# Engineering an antibody Fv against an ABM domain protein

The target was an ABM domain-containing protein from Rhizobiaceae, possibly one domain of a longer chain. Its site lay across a helical stretch and the neighbouring strands, mixing nonpolar and charged side chains.

Target sequence: MVYIIAYLTAHAGKGDEVVALTTPLIEATLKEAGCVSYELYRKPTDPDALVFVETWKDRAAIDAHFAEPHLKAFQTAAANLLASARVEIVHPEKIEVV

Starting Fv: VH: QVQLVQSGAEVKKPGASVKVSCKASGYSLTNDAFHWVRQAPGQGLEWMGYIERYNGETKYNEKFRGKATMTSDTSASTAYMELSSLRSDDTAVYYCARPFWLSTALDYWGQGTTVTVSS VL: DIVMTQSPSTLSASVGDRVTITCKASQDVYFFLAWYQQKPGKAPKLLISDGKFLSSGVPSRFSGSGSGTEFTLTISSLQPDDFATYFCQQSRLPPYTFGQGTKLEIK

Modelled complex:
């Protein structure tokens, strides 16, 4: 199991527009065979700060996701609304649930 | 849009080293990595490796292991590639390039830096 | 290393022609294949990503197809600006190798 943590910062006042673009992205991504979970969260004190927390079956599933038309569409549509993005691919040693 | 501006042309003697810089400017969503690509005179393109700016992680084409050293300035949008123990067959144009975010294709290219190694 | 083989190495064509360039990979690269255009003295320019997606600002007469080990770049109606050298590149497994190039010349 591999995690993605994607930190997105919208331009000032553009957070709602970015969130709106994520609805078709989330719906289509959840249909990918390799997607385990795909969730968007918003910082309570900064509505322009967003994070995706994602789990994928393996690294190959992530590679397939990056070539999907629904992700390409989001990348293009969101490019002018986002001031920055940082995407981390995390390979955990173990997962301990408490 | 991002612009990648590389340092100027270099003429070196065999045995010397050279350090090429690549500065990113402008607002852009890019993959974190800076890639380096070589093109010898009249030849095709050759992928040399990349450096991830955030964590300093590098991936080298084995052909250039020990020849090229890639570094970055984490406080600036600048990547560096140093070529050591230069030989005449290191004469080439060296490009830096970066993908668009979430991509591996090289969307953004520097203008290239010509390195000439002659005795 | 994954070897990328382009054909033809040189192609002569006239304005208005439909031209096709192929790229074969020595092993499966799925859809991780890009096409670049390069003119003399200039840096390469990305045309196509992931086998088929046009880069921003690239004219629609350019198209890409294929997956796995065989990919095709097509120019539907050749324009004077299209005479250049074309390269494919795989990005599945490092080293991210390029094809040897195809020089497209005016007939």
């Amino acid at each position: 199991m591999v995690y993605i943590i994607a930190y997105l910062t919208a331009h000032a006042g553009k957070g709602d527009e970015v969130v709106a673009l994520t609805t078709p992205l989330i719906e289509a991504t959840l249909k990918e065979a390799g997607c385990v979970s795909y969730e968007l969260y918003r910082k309570p004190t900064d509505p322009d700060a967003l994070v995706f927390v994602e789990t994928w079956k393996d690294r190959a599933a992530i590679d397939a996701h990056f070539a999907e038309p629904h992700l390409k569409a989001f990348q293009t549509a969101a490019a002018n609304l986002l001031a920055s993005a940082r995407v981390e691919i995390v390979h955990p040693e173990k997962i301990e649930v408490v | 849009q991002v612009q990648l501006v590389q340092s100027g042309a270099e003429v070196k003697k065999p045995g010397a080293s050279v350090k090429v810089s690549c500065k990113a400017s402008g607002y852009s969503l890019t993959n974190d990595a800076f890639h380096w690509v070589r093109q010898a005179p009249g030849q095709g393109l050759e992928w040399m490796g990349y450096i991830e700016r955030y964590n300093g992680e590098t991936k080298y084409n084995e052909k250039f292991r020990g020849k090229a050293t890639m570094t970055s300035d984490t406080s600036a949008s600048t990547a560096y590639m140093e070529l050591s123990s230069l030989r005449s067959d290191d004469t080439a144009v060296y490009y830096c390039a970066r993908p668009f975010w979430l991509s591996t294709a090289l969307d953004y290219w520097g203008q290239g830096t010509t390195v000439t190694v002659s005795s | 290393d994954i070897v990328m083989t382009q054909s033809p190495s040189t192609l002569s064509a006239s304005v208005g022609d439909r031209v096709t360039i192929t790229c074969k990979a020595s092993q499966d690269v799925y859809f991780f294949l890009a096409w670049y255009q390069q003119k003399p003295g200039k840096a390469p320019k990305l045309l196509i990503s992931d086998g088929k997606f046009l880069s921003s600002g690239v004219p629609s007469r350019f198209s890409g197809s294929g997956s796995g080990t065989e990919f095709t770049l097509t120019i539907s109606s050749l324009q004077p600006d299209d005479f250049a050298t074309y390269f494919c590149q795989q990005s599945r497994l490092p080293p991210y190798t390029f094809g040897q190039g195809t020089k497209l010349e005016i007939k």

Binder residues are labelled VH or VL and numbered sequentially along each chain, not by an antibody scheme. All structures were computed, so every effect on binding is a prediction rather than a measurement. Each variant was built on, and compared with, the best design so far, called the template.

## Variant 1: VL F32M + F53R

In silico, VL F32M + F53R lowered affinity for the target. In the template, VL F32 lay against target D63, and VL F53 against target P69 and K72. The variant could not be placed reliably. Arginine may have been repelled by the lysine, but the loss of either ring could also have mattered.

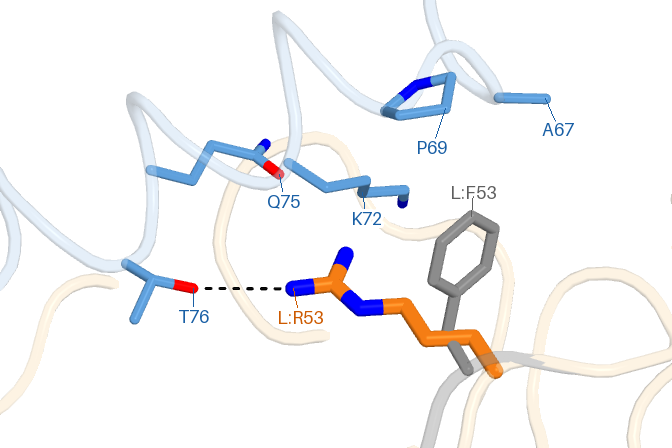
VL F53R near target P69 and K72, with the old side chain gray, the new one orange and target residues blue. Throughout, dashed lines are the polar contacts of just the one model drawn; only those that persist from model to model count as bonds in the text.

## Variant 2: VH L102V + VL F53S

Between VH L102V + VL F53S and the template, predicted binding favored the template. VH L102, in CDR-H3, had reached target F66, L71, Q75 and V87, a largely nonpolar patch. Both mutations shortened packing side chains and plausibly left gaps, although no dependable model of the complex emerged.

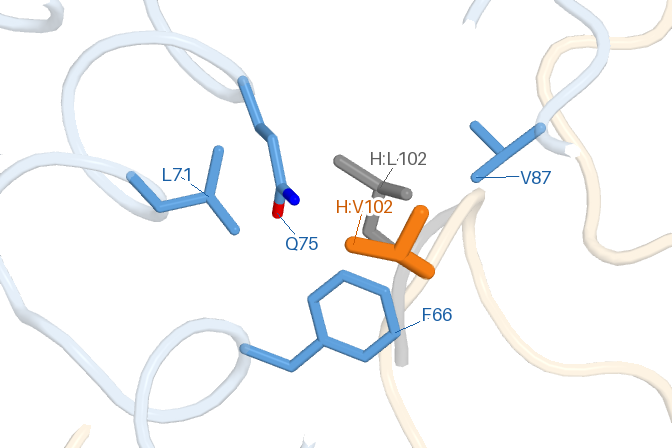
VH L102V among target F66, L71, Q75 and V87.

## Variant 3: VH F100L

For the VH F100L variant, binding was expected to deteriorate. The phenylalanine had rested on target Q75 and A79, while the leucine's placement was uncertain. Since leucine is also hydrophobic, this single mutation suggested that the ring's size or flat shape mattered.

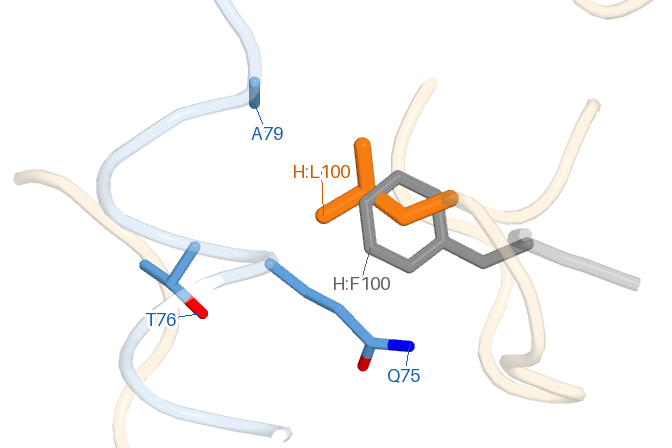
VH F100L beside target Q75, T76 and A79.

## Variant 4: VL S49W

VL S49W reduced the computed affinity. This framework serine had only grazed target K72. The much larger tryptophan may have crowded the interface, but the variant's binding geometry remained unresolved.

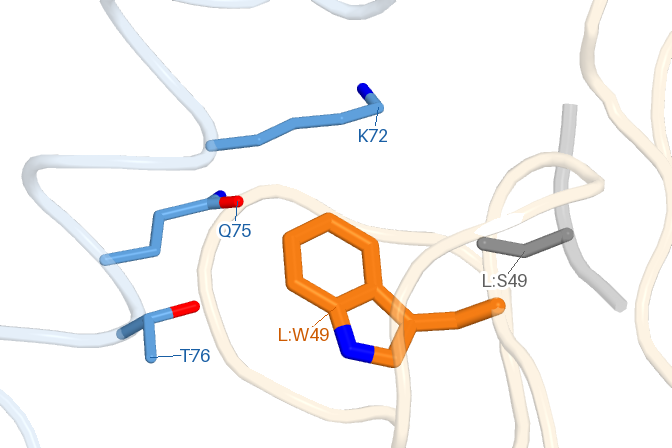
VL S49W near target K72, Q75 and T76.

## Variant 5: VH S103M + VL F31N

Against VH S103M + VL F31N, the template held the advantage in predicted binding. VH S103 had made glancing contact with target K72 and Q75, whereas VL F31 had covered target A64 and A67. Polar asparagine would suit those methyl groups poorly, and methionine might not fit. Without a trustworthy structure, both explanations remained open.

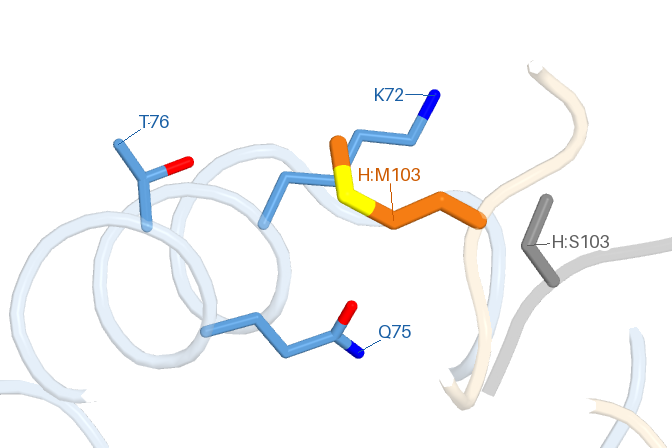
VH S103M near target K72, Q75 and T76.

## Variant 6: VL Y30S

With VL Y30S, binding was predicted to improve. Neither tyrosine nor serine at this CDR-L1 position touched the target consistently, so the contacts did not explain the gain. The mutation was carried forward in the new template.

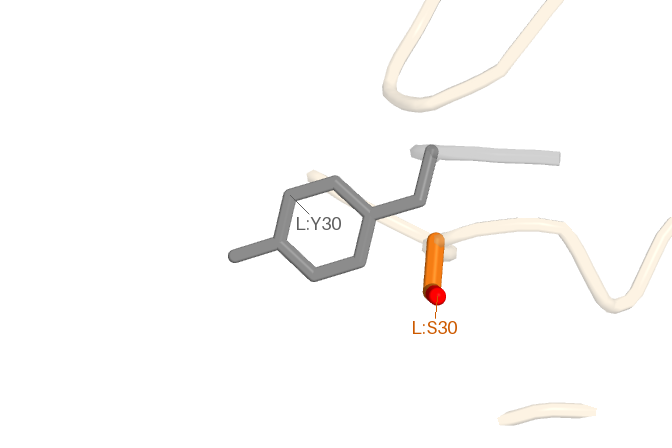
VL Y30S, with no target residue near enough to be drawn.

## Variant 7: VL F32H + F53R

In silico, VL F32H + F53R lowered affinity sharply. The two phenylalanines had contacted target D63 and K72, respectively, and the variant found no convincing fit. As in variant 1, an arginine near target K72 was a possible liability, but again it was not tested alone.

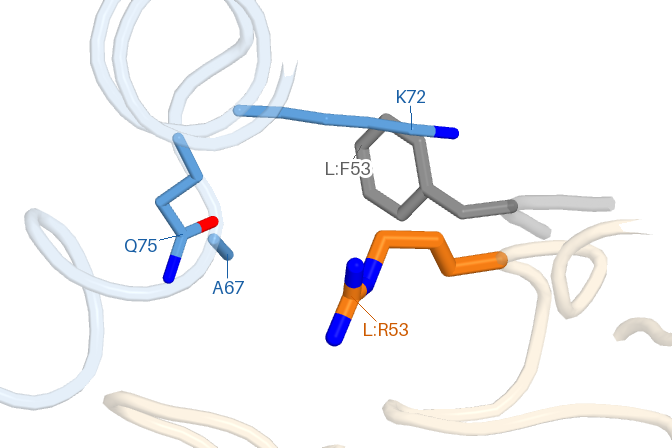
VL F53R with target A67, K72 and Q75.

## Variant 8: VL D50S + F53V

Comparing VL D50S + F53V with the template gave the template a large advantage in modelled binding. Both original residues had packed against target K72, and VL D50 had also formed a salt bridge with it. The new arrangement was uncertain, but removing the charge and the ring together presumably left that lysine poorly held.

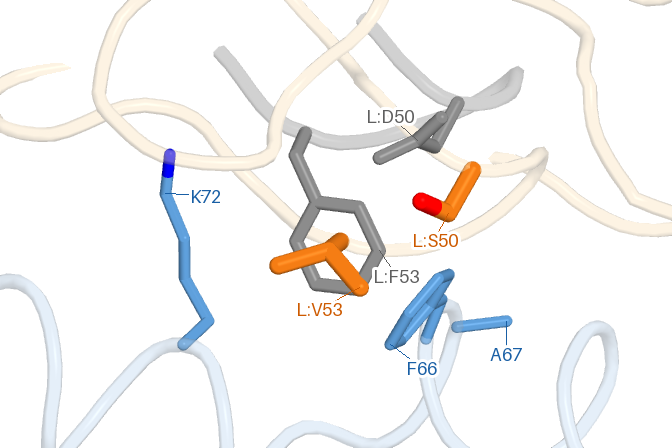
VL D50S + F53V near target F66, A67 and K72.

## Variant 9: VH F100W + L102I

For VH F100W + L102I, predicted binding deteriorated greatly. VH F100 had met target Q75 and A79, and VH L102 had met target L71, Q75 and V87. Both replacements were hydrophobic, yet no reliable complex resulted, suggesting that shape mattered at one or both positions.

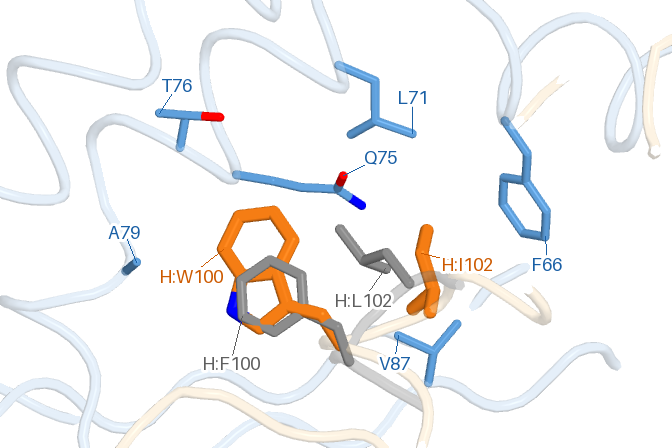
VH F100W + L102I among target L71, Q75, A79 and V87.

## Variant 10: VH F100M + VL F53D

VH F100M + VL F53D cut the computed affinity severely. It removed the rings lying against target Q75, A79 and K72, and left the binder's position undefined. Aspartate could in principle pair with the lysine, but any such benefit apparently fell short of the packing lost.

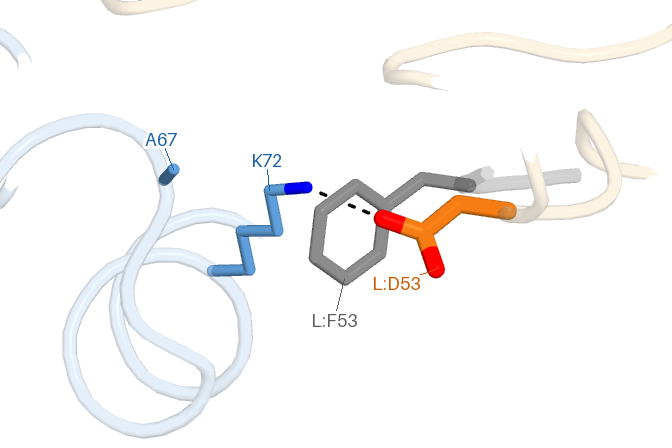
VL F53D beside target A67 and K72.

## Variant 11: VH E52D + Y54K

Set against the template, VH E52D + Y54K had the advantage in predicted binding. VH E52 had lacked a steady contact, whereas the shorter VH D52 formed a salt bridge with target R86. The unchanged VH D32 gained a bridge to the same arginine, and VH K54 packed against it as the tyrosine had. Better charge pairing was the likely cause, and both mutations joined the template.

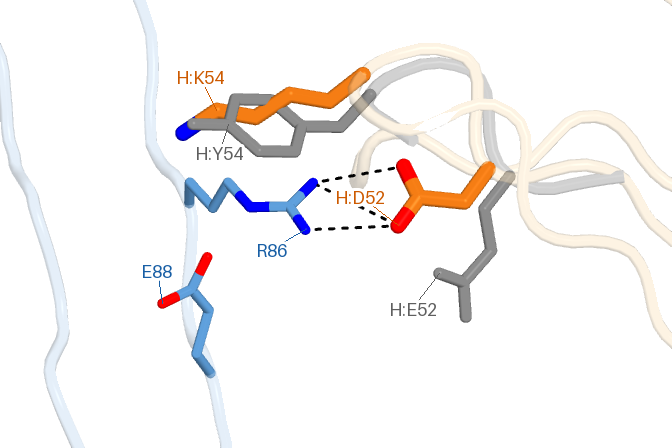
VH E52D + Y54K with target R86 and E88.

## Variant 12: VH L102T

For the VH L102T variant, binding was expected to weaken greatly. Leucine had packed against target L71, Q75 and V87. Threonine instead touched target F66 and V87 and hydrogen-bonded to Q75, while neighbouring VH W101 lost its hydrogen bonds with that glutamine. The small polar residue thus seemed to gain its bond at the expense of a better arrangement.

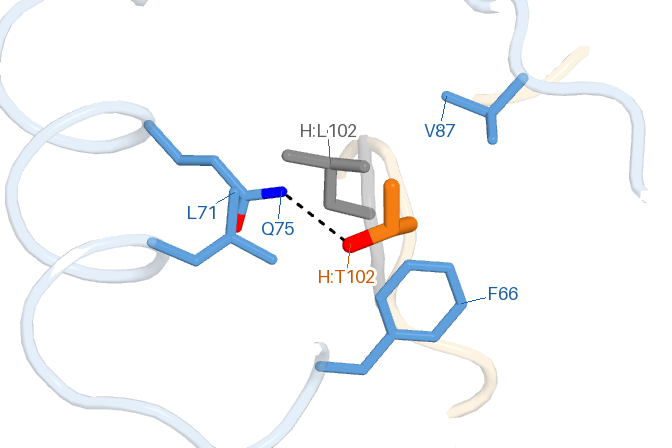
VH L102T among target F66, L71, Q75 and V87.

## Variant 13: VH K54Y + F100L

In silico, VH K54Y + F100L lowered affinity. The restored tyrosine still lay against target R86. VH L100, however, lost target A79 and only brushed Q75, and VH W101 lost its hydrogen bond to that glutamine's backbone. Together with variant 3, this pointed to the leucine, without excluding a cost from the reversion.

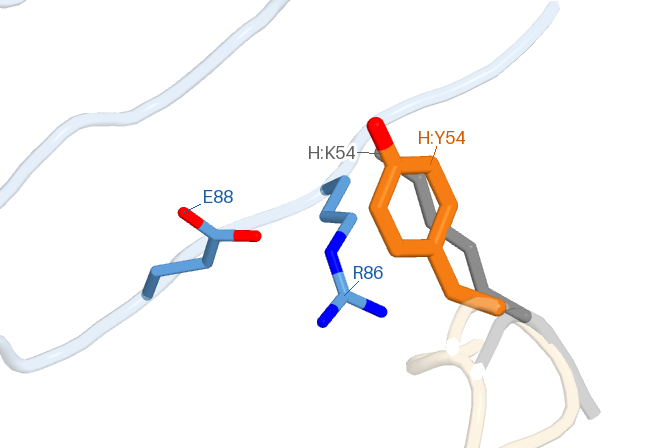
VH K54Y beside target R86 and E88.

## Variant 14: VL D50W + F53E

Between VL D50W + F53E and the template, modelled binding strongly favored the template. VL W50 packed against target F66, A67 and K72, and VL E53 took over the salt bridge to K72 from VL D50. Meanwhile, VH W101 lost its hydrogen bond to the backbone of target Q75. The acid and the ring apparently could not simply trade places.

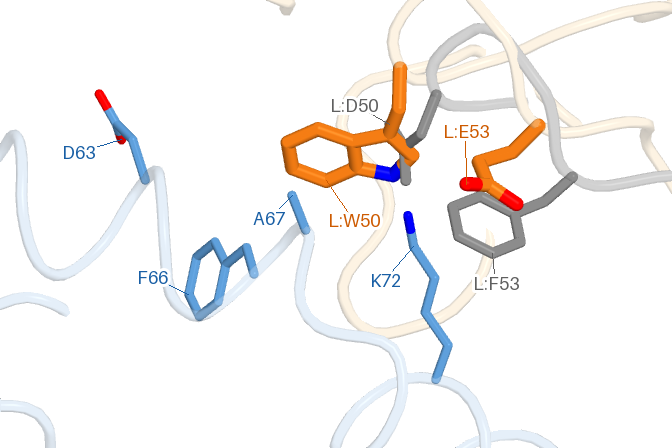
VL D50W + F53E near target D63, F66, A67 and K72.

## Variant 15: VH L29S + W101S

With VH L29S + W101S, binding was predicted to deteriorate severely. VH L29 had contacted target L82, S84 and A85. VH W101 had nestled among target L8, F74, Q75, L82 and A85, hydrogen-bonding with Q75. Two serines could hardly cover this mostly hydrophobic surface, which may explain why no credible complex was obtained.

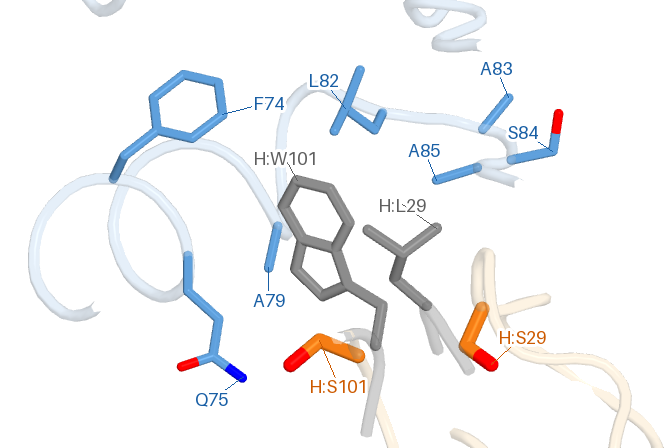
VH L29S + W101S laid onto the template's pose, near target F74, Q75, L82 and A85.

## Variant 16: VH K54R + L102K

VH K54R + L102K greatly reduced the computed affinity. VH R54 formed a salt bridge with target E88 but sat close to the like charge of target R86. VH K102 reached target E54 for another bridge while lying against nonpolar target F66, L71 and V87. The binder shifted, VH L29 lost target A85, and VH W101 lost its bond to the backbone of target Q75. Repulsion, charge burial and displacement probably outweighed the new bridges.

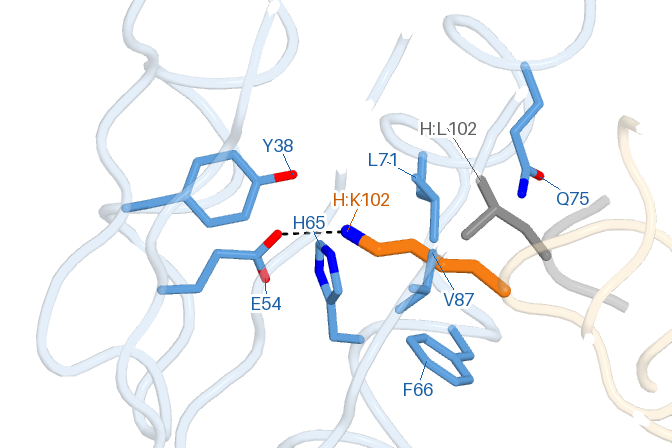
VH L102K among target E54, F66, L71 and V87.

## Variant 17: VH N31S + VL F32A

Compared with the template, VH N31S + VL F32A came out ahead in predicted binding. VH position 31 had no steady contact before or after, and VL A32 kept the contact with target D63. Elsewhere, VH W101 gained target A78, VL D50 gained target A67, and VL S49 hydrogen-bonded to target K72, although VH L102 lost target L71. Removing the ring may have let the Fv settle differently, but neither mutation was tested alone. Both were kept.

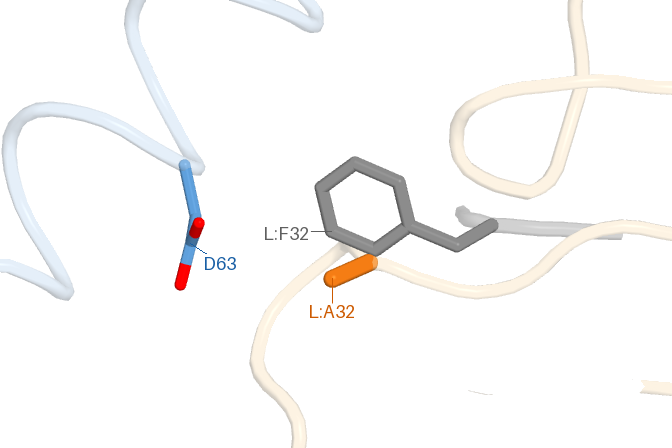
VL F32A beside target D63.

## The final design and its lessons

Variant 17 was the best design overall, with predicted binding far better than at the start and a confidently modelled interface. It carried VH N31S + E52D + Y54K and VL Y30S + F32A.

Final Fv: VH: QVQLVQSGAEVKKPGASVKVSCKASGYSLTSDAFHWVRQAPGQGLEWMGYIDRKNGETKYNEKFRGKATMTSDTSASTAYMELSSLRSDDTAVYYCARPFWLSTALDYWGQGTTVTVSS VL: DIVMTQSPSTLSASVGDRVTITCKASQDVSFALAWYQQKPGKAPKLLISDGKFLSSGVPSRFSGSGSGTEFTLTISSLQPDDFATYFCQQSRLPPYTFGQGTKLEIK

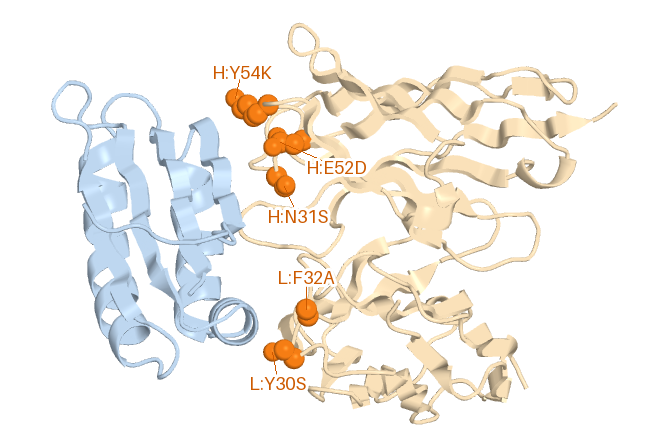
The final complex, with the target pale blue, the binder pale orange and side chains that differ from the start as orange spheres.

The predictions favored a hydrophobic centre of specific shape: phenylalanine at VH 100 against target Q75 and A79, tryptophan at VH 101 against target F74 and L82 and hydrogen-bonded with Q75, and leucine at VH 102 against target V87. VH L29 extended this surface, although it and VH W101 were only mutated together.

Around that centre, the favored designs met the target's basic residues with aspartates. VH D32 and D52 paired with target R86, and VL D50 paired with target K72, flanked by the ring of VL F53 and the small VL S49. In CDR-L1, the best design kept VL F31 over target A64 and A67, with small residues on either side.

The predictions argued against polar or charged residues in the hydrophobic centre, tryptophan at VL 49, and every combination that replaced VL F53. New salt bridges or hydrogen bonds brought no net predicted benefit when VH W101 lost hydrogen bonding to target Q75.